Designing a minibinder against a gammaproteobacterial arylsulfatase

This site on an arylsulfatase from Gammaproteobacteria poses a problem of mixed chemistry. Nonpolar and aromatic side chains lie among charges, hydroxyls and backbone groups, so a binder must weigh the gain of burying greasy surface against the cost of stripping water from polar atoms.

Target sequence: MTKVALIHAVDIAIEPIKRAFENEWPEAETLHLWDQALSVERAKTASLTPFLFQRVESLYQLALESGVDAVMFTCSAFGEAIEKLAQHSEIPVLKPNQAMFEQAIELNRPIAMLGTFEPAMQGMVEEFYQLAGESAELVTLCAPEARVALNQGDADTHNQQLLKKAEPLDEIDVLMLAHFSSSIAKSLIEQETHKTVLSSPECAVRYLKRVLCS

Starting binder, a helical design of 66 residues: NDFLERIADLIDQGKLREAFEVMLAYYDELKAEYRNTTDPKEKAALKKEIDDLYKRAGFVEEAFNN

In silico complex, binder last:
Amino acid sequence: MTKVALIHAVDIAIEPIKRAFENEWPEAETLHLWDQALSVERAKTASLTPFLFQRVESLYQLALESGVDAVMFTCSAFGEAIEKLAQHSEIPVLKPNQAMFEQAIELNRPIAMLGTFEPAMQGMVEEFYQLAGESAELVTLCAPEARVALNQGDADTHNQQLLKKAEPLDEIDVLMLAHFSSSIAKSLIEQETHKTVLSSPECAVRYLKRVLCS
Amino acid sequence: NDFLERIADLIDQGKLREAFEVMLAYYDELKAEYRNTTDPKEKAALKKEIDDLYKRAGFVEEAFNN
């Protein structure tokens, strides 16, 4: 039985990744580790601190003690620390958006990234260009009204605001949803635009299944 | 100032969504001040503060919404 550890900084990331495993790889055993100190301490600083690097390492070691075959972090705010682990890990260590970006690059079609708050996308855009190369072309779009709607529990308005941004993108074939919480909009946008829509939870689970079950 | 104290207090309480909304309000106020400032030194200092707040707000939002 393949076992995957999922390390969370925030509890809202748990349900999207659980759904992705249920839909794409129900045979996998999952172990969830949630450490609220990651999010609280991250919010206090513009840069990763020695404390945060050590905290990420400690959570990784706890996951290893459970005998997992892979580790995935669901918060991208710790990318440098996760990359450091991945360099020395004997099992896969995955950043939250890595598989989605790799899938988008492999498709080699015109790409947009659609988010709900531009500053939260900045690190994701940087990560994408590090993987794709600086000559790659990425259209970046933001629907702040979708963020407002989702914060109020209005998923229908959230999805419609994202769709509104996606509809006029005639020259874009592949659309990446920047946030885990936006993955609920995938089906609507695909139905209405016929674009390929990628979400990080789904792409990560598909990737891990391929690598661990091949 | 009152914004920065409120933001710090909310973060210490783990109220990241509320801290984010205060950061957005402060960001808007700083942008308005930047537009109304003509002294190059003051304008550069405001730009740095705006850029730092913007980056920090992005990480806070990611921490509760990612």

All structures and binding outcomes described here are computed, and none is measured. Each step begins from the best design so far, and its substitutions carry forward only where stated.

Step 1. Aspartate in place of Gly58, in the binder's third helix, gives a variant predicted to bind about as well as the starting design. Glycine only grazes target Phe117, Pro119 and Ala120. Aspartate rests against the latter two and hydrogen bonds to the Ala120 backbone. Meanwhile, binder Glu62 loses its bond to the backbone of target Ser76, which may cancel the gain.

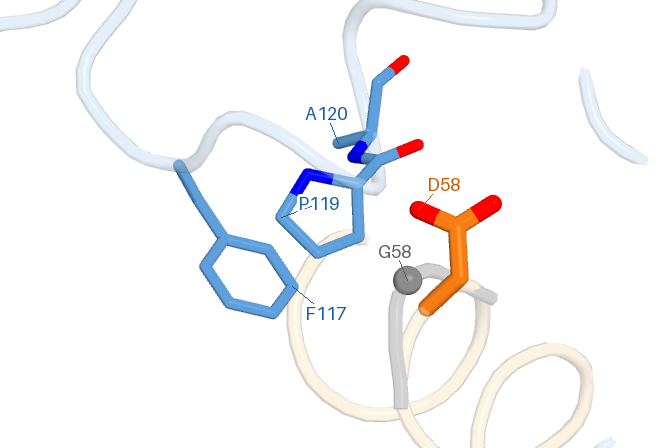
Aspartate in place of Gly58 near target Phe117, Pro119 and Ala120, with the old residue gray, the new one orange and the target blue. The close-ups each come from a single predicted structure, whose polar contacts are dashed; the text counts only contacts that most of the models share.

Step 2. With valine in place of Arg56, in the third helix, predicted binding is maintained. A hydrogen bond to the backbone of target Ala43 gives way to nonpolar contact with that residue. The binder also shifts: its Asp12 loses a salt bridge to target Lys44, while its Leu4, Glu5 and Ala8 find new contacts that may compensate.

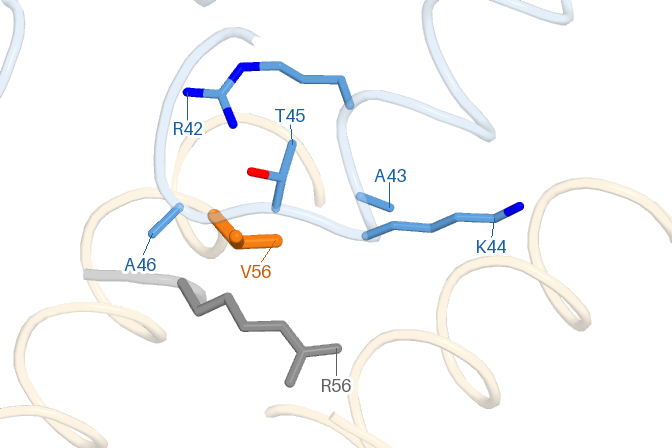
Valine in place of Arg56, beside the target stretch from Arg42 to Ala46.

Step 3. For glutamate in place of Arg17 in the second helix, together with glycine in place of Asn65 in the third, computed affinity stays level. Arg17 hydrogen bonds to target Asn151, and Asn65 to target Ser181. Neither replacement keeps those bonds, suggesting that they contribute little net stability to this design.

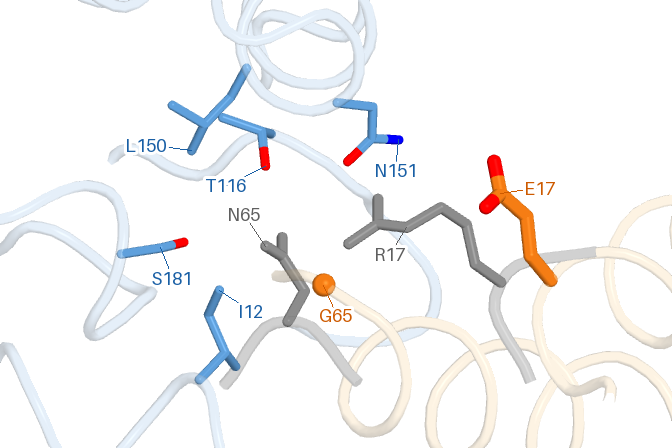
Glutamate in place of Arg17 and glycine in place of Asn65, with target Ile12, Asn151 and Ser181.

Step 4. The variant with valine in place of Glu62 and glutamate in place of Asn65, both late in the third helix, is predicted to roughly match the best design so far. Valine gives up contact with target Cys75 and hydrogen bonds to Ser76, meeting target Ala120 instead. Position 65 loses its bonds to target Ser181. The new nonpolar contact may offset these losses, but the two effects cannot be separated.

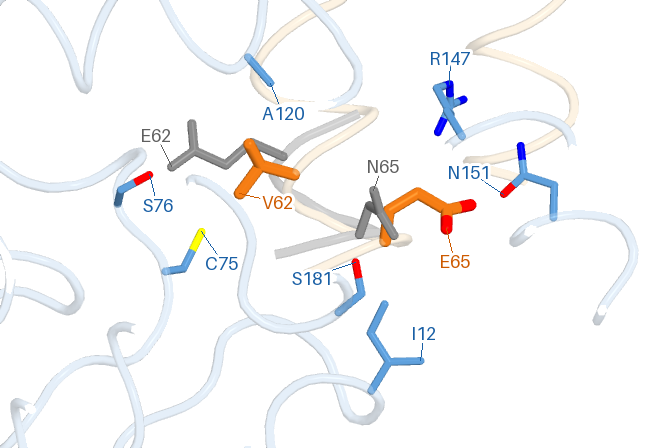
Valine in place of Glu62 and glutamate in place of Asn65, with target Cys75, Ser76, Ala120 and Ser181.

Step 5. With proline in place of Arg17 and tyrosine in place of Phe20, both in the second helix, binding is expected to be reduced. The original residues engage target Asn151, Phe117 and Arg147, but the variant cannot be placed reliably on the target, so its contacts are unknown. Proline lacks a backbone amide hydrogen and may disturb the helix, though the tyrosine could also be responsible.

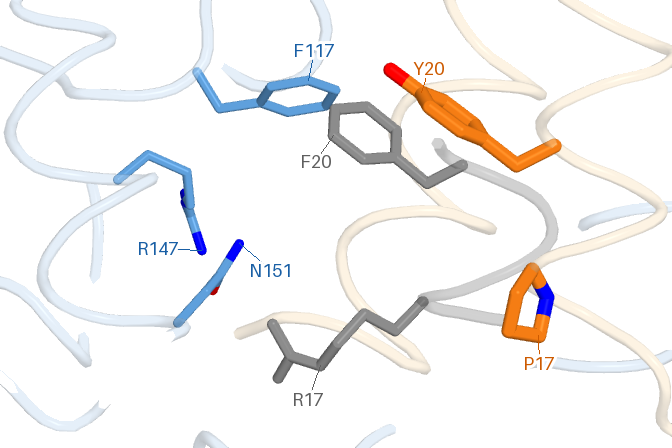
Proline in place of Arg17 and tyrosine in place of Phe20, with target Phe117, Arg147 and Asn151.

Step 6. Phenylalanine in place of Tyr54, in the third helix, leaves modelled affinity about flat. Removing the hydroxyl removes a hydrogen bond to target Glu118, while the ring stays against Pro119 and adds Gln122. Ring contact appears sufficient here.

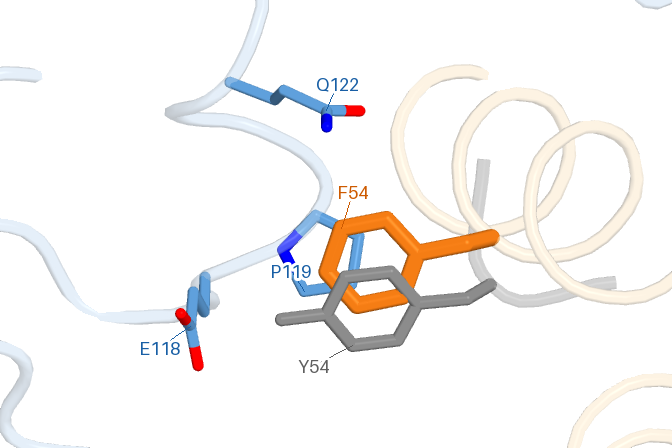
Phenylalanine in place of Tyr54, near target Glu118, Pro119 and Gln122.

Step 7. Leucine in place of Val60 and phenylalanine in place of Ala63, both in the third helix, give a far stronger predicted binder than the best design so far. Leucine lies against target Ala43, as valine does. Where alanine meets only target Ser39, phenylalanine also reaches Val10, Arg42, Ala43, Cys75 and Ala77. The ring plausibly fills space that a methyl group leaves empty, although neither substitution is tested alone. Binder Asp52 and Lys55 also gain contact with target Ala46. Both substitutions carry forward.

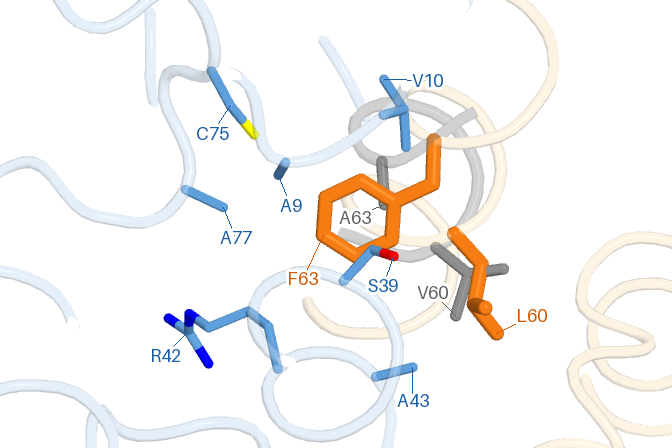
Leucine in place of Val60 and phenylalanine in place of Ala63, with target Val10, Ser39, Arg42, Ala43, Cys75 and Ala77.

Step 8. With methionine in place of Ala57, in the third helix, predicted binding is enhanced. Alanine scarcely reaches target Phe117, and the longer, flexible methionine only brushes Phe117 and Pro119. Such light contacts do not explain the gain. Methionine carries forward.

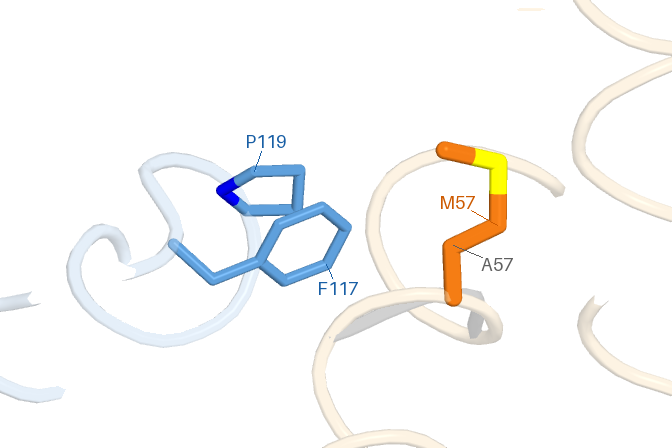
Methionine in place of Ala57, near target Phe117 and Pro119.

Step 9. For phenylalanine in place of Asp52 and tryptophan in place of Phe59, both in the third helix, computed affinity falls sharply. Position 52 still meets target Ala46. At position 59, tryptophan keeps target Arg42 but loses Ala77, and binder Arg56 loses contact with target Lys44 and Thr45. The larger ring may fit poorly, though removing the aspartate may contribute too.

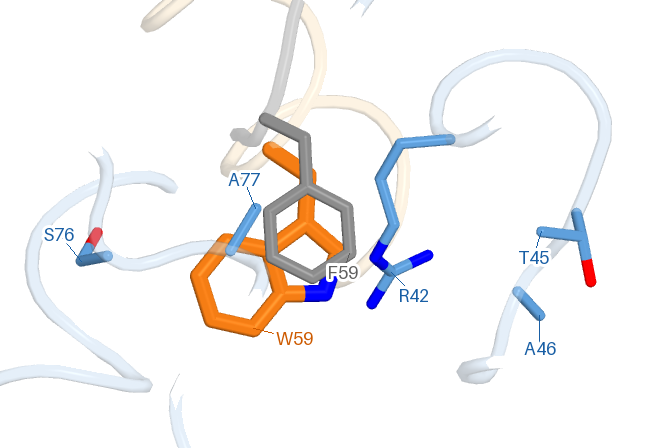
Tryptophan in place of Phe59, with target Arg42, Ala46 and Ala77.

Step 10. Valine in place of Asn66, the binder's final residue just beyond the third helix, makes a weaker predicted binder. Both residues contact target Ile12, Ala13 and Phe180, and form backbone-to-backbone hydrogen bonds with Phe180 and Ser181. With valine, a further bond from the binder backbone to Ser181 disappears, as do some distant contacts. Its branched side chain may restrict how the terminus settles.

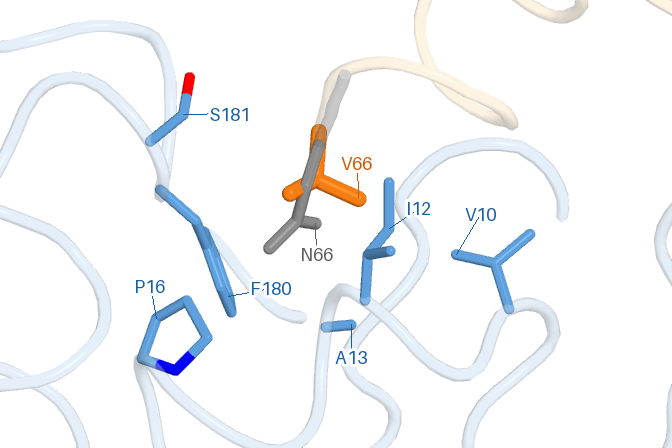
Valine in place of Asn66, with target Ile12, Ala13, Phe180 and Ser181.

Step 11. With glutamine in place of Asp52, modelled binding is reduced. Contact with target Ala46 persists, while binder Arg56 loses contact with target Lys44. Glutamine is longer and uncharged, and either difference might matter, but the local contacts reveal no clear cause.

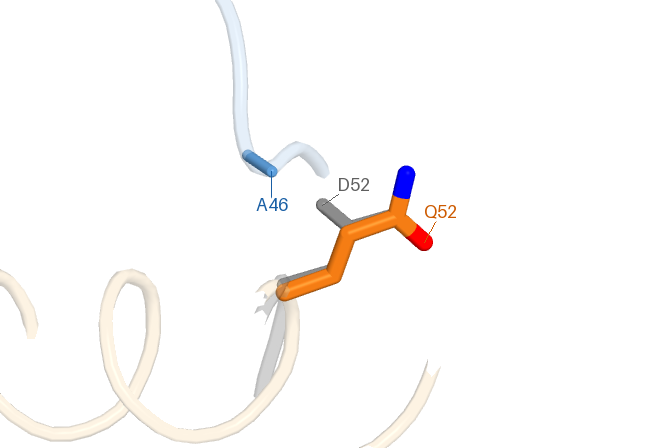
Glutamine in place of Asp52, beside target Ala46.

Step 12. Valine in place of Asp52 lowers predicted affinity. Contact with target Ala46 becomes marginal, and binder Ile11, Phe20 and Arg56 lose target Val40, Arg147 and Lys44, respectively. A nonpolar side chain seems a natural partner for alanine, yet aspartate may better support the binder's overall seating.

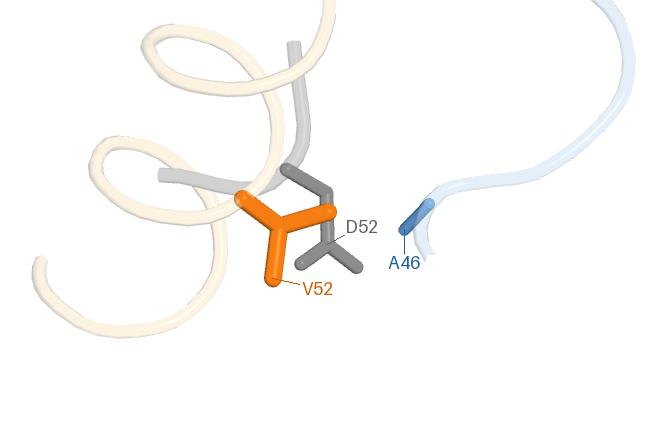
Valine in place of Asp52, beside target Ala46.

Step 13. The variant with glutamate in place of Asp52 and lysine in place of Gly58 is predicted to bind far more weakly than the best design so far. Glutamate preserves the charge but hardly reaches target Ala46. Lysine presses against target Pro119, which glycine only skims, and binder Asn66 loses a hydrogen bond to target Ser181. Since aspartate is tolerated at position 58 in step 1, lysine's length or positive charge may be unsuitable, but the glutamate could share the blame.

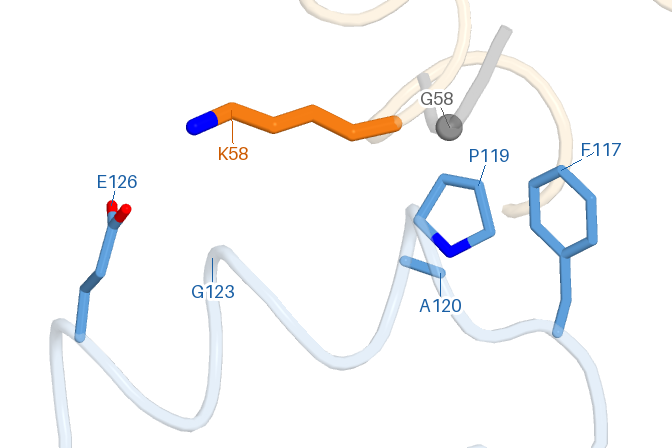
Lysine in place of Gly58, with target Phe117, Pro119 and Ala120.

Step 14. With threonine in place of Glu62, binding is expected to be greatly reduced. Glutamate hydrogen bonds to both the backbone and side chain of target Ser76, whereas the shorter threonine merely grazes target Ala120. Binder Leu60 also loses target Ala43, and binder Asn65 its bond to target Asn151. The Ser76 bonds may anchor this design, but step 4 loses them without a net penalty, so their value probably depends on the replacement and the surrounding sequence.

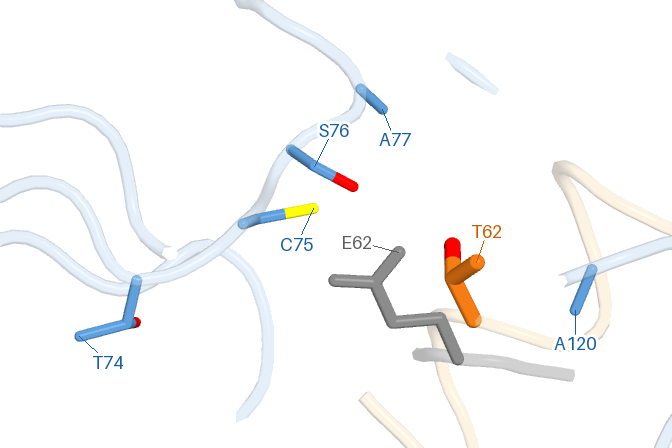
Threonine in place of Glu62, with target Cys75, Ser76 and Ala120.

Step 15. Phenylalanine in place of Leu16, in the second helix, raises computed affinity. Leucine contacts only target Ser39, while the ring spans Ser39, Val40 and Ala43. Broader cover of this target helix probably outweighs the contacts lost between binder Phe20 and target Arg147, and between binder Phe63 and target Ala77. Phenylalanine carries forward.

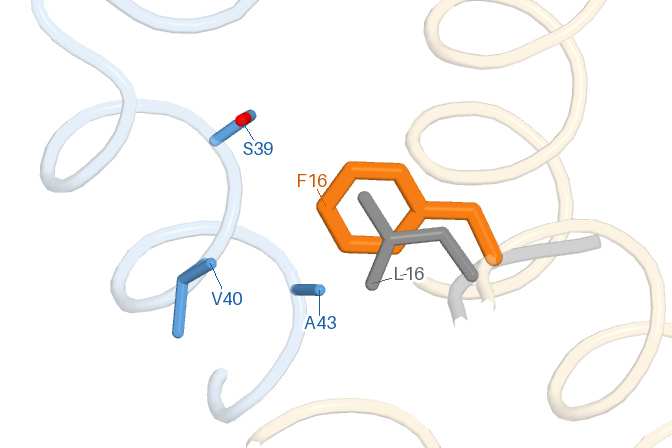
Phenylalanine in place of Leu16, with target Ser39, Val40 and Ala43.

Step 16. Glycine in place of Phe59 yields a far weaker predicted binder. The ring lies against target Arg42, Ala46 and Ala77, whereas glycine makes no lasting contact, and binder Asp52 and Lys55 also let go of Ala46. Lost nonpolar burial and a more flexible third helix are both plausible causes.

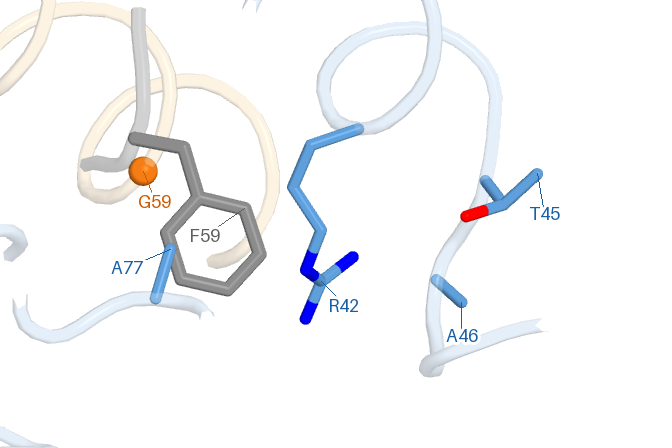
Glycine in place of Phe59, with target Arg42, Ala46 and Ala77.

The best design overall combines Phe16, Met57, Leu60 and Phe63. It is predicted to bind far more strongly than the starting design, through a confidently modelled interface.

Final sequence: NDFLERIADLIDQGKFREAFEVMLAYYDELKAEYRNTTDPKEKAALKKEIDDLYKRMGFLEEFFNN

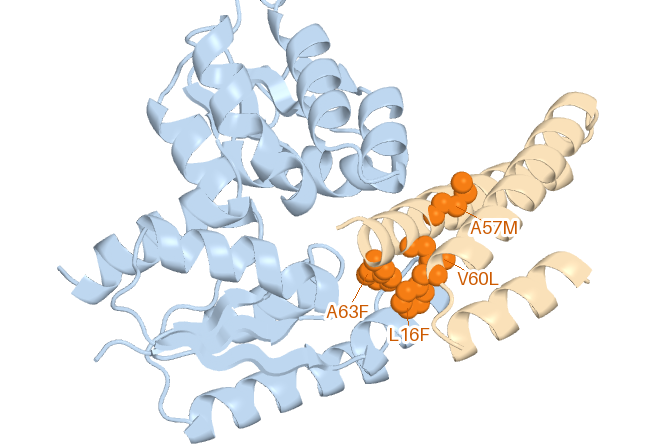
The final complex, with the target pale blue, the binder pale orange and side chains that differ from the start as orange spheres.

The predictions favor broad nonpolar cover of the target from Ser39 to Ala46 and of nearby Val10, Cys75 and Ala77. The binder supplies it through phenylalanines at 16, 59 and 63 and leucine at 60, the last two tested only together. Near target Phe117 and Pro119, methionine is preferred to alanine at binder position 57, and either tyrosine or phenylalanine serves at 54. Among polar binder residues, the predictions favor aspartate at 52, glutamate at 62 reaching target Ser76, and asparagine at 66 beside target Phe180 and Ser181.

They disfavor glycine at binder position 59, threonine at 62, valine at 66, and glutamine or valine at 52. They also argue against three binder pairs whose members are not tested separately: Pro17 with Tyr20, Phe52 with Trp59, and Glu52 with Lys58.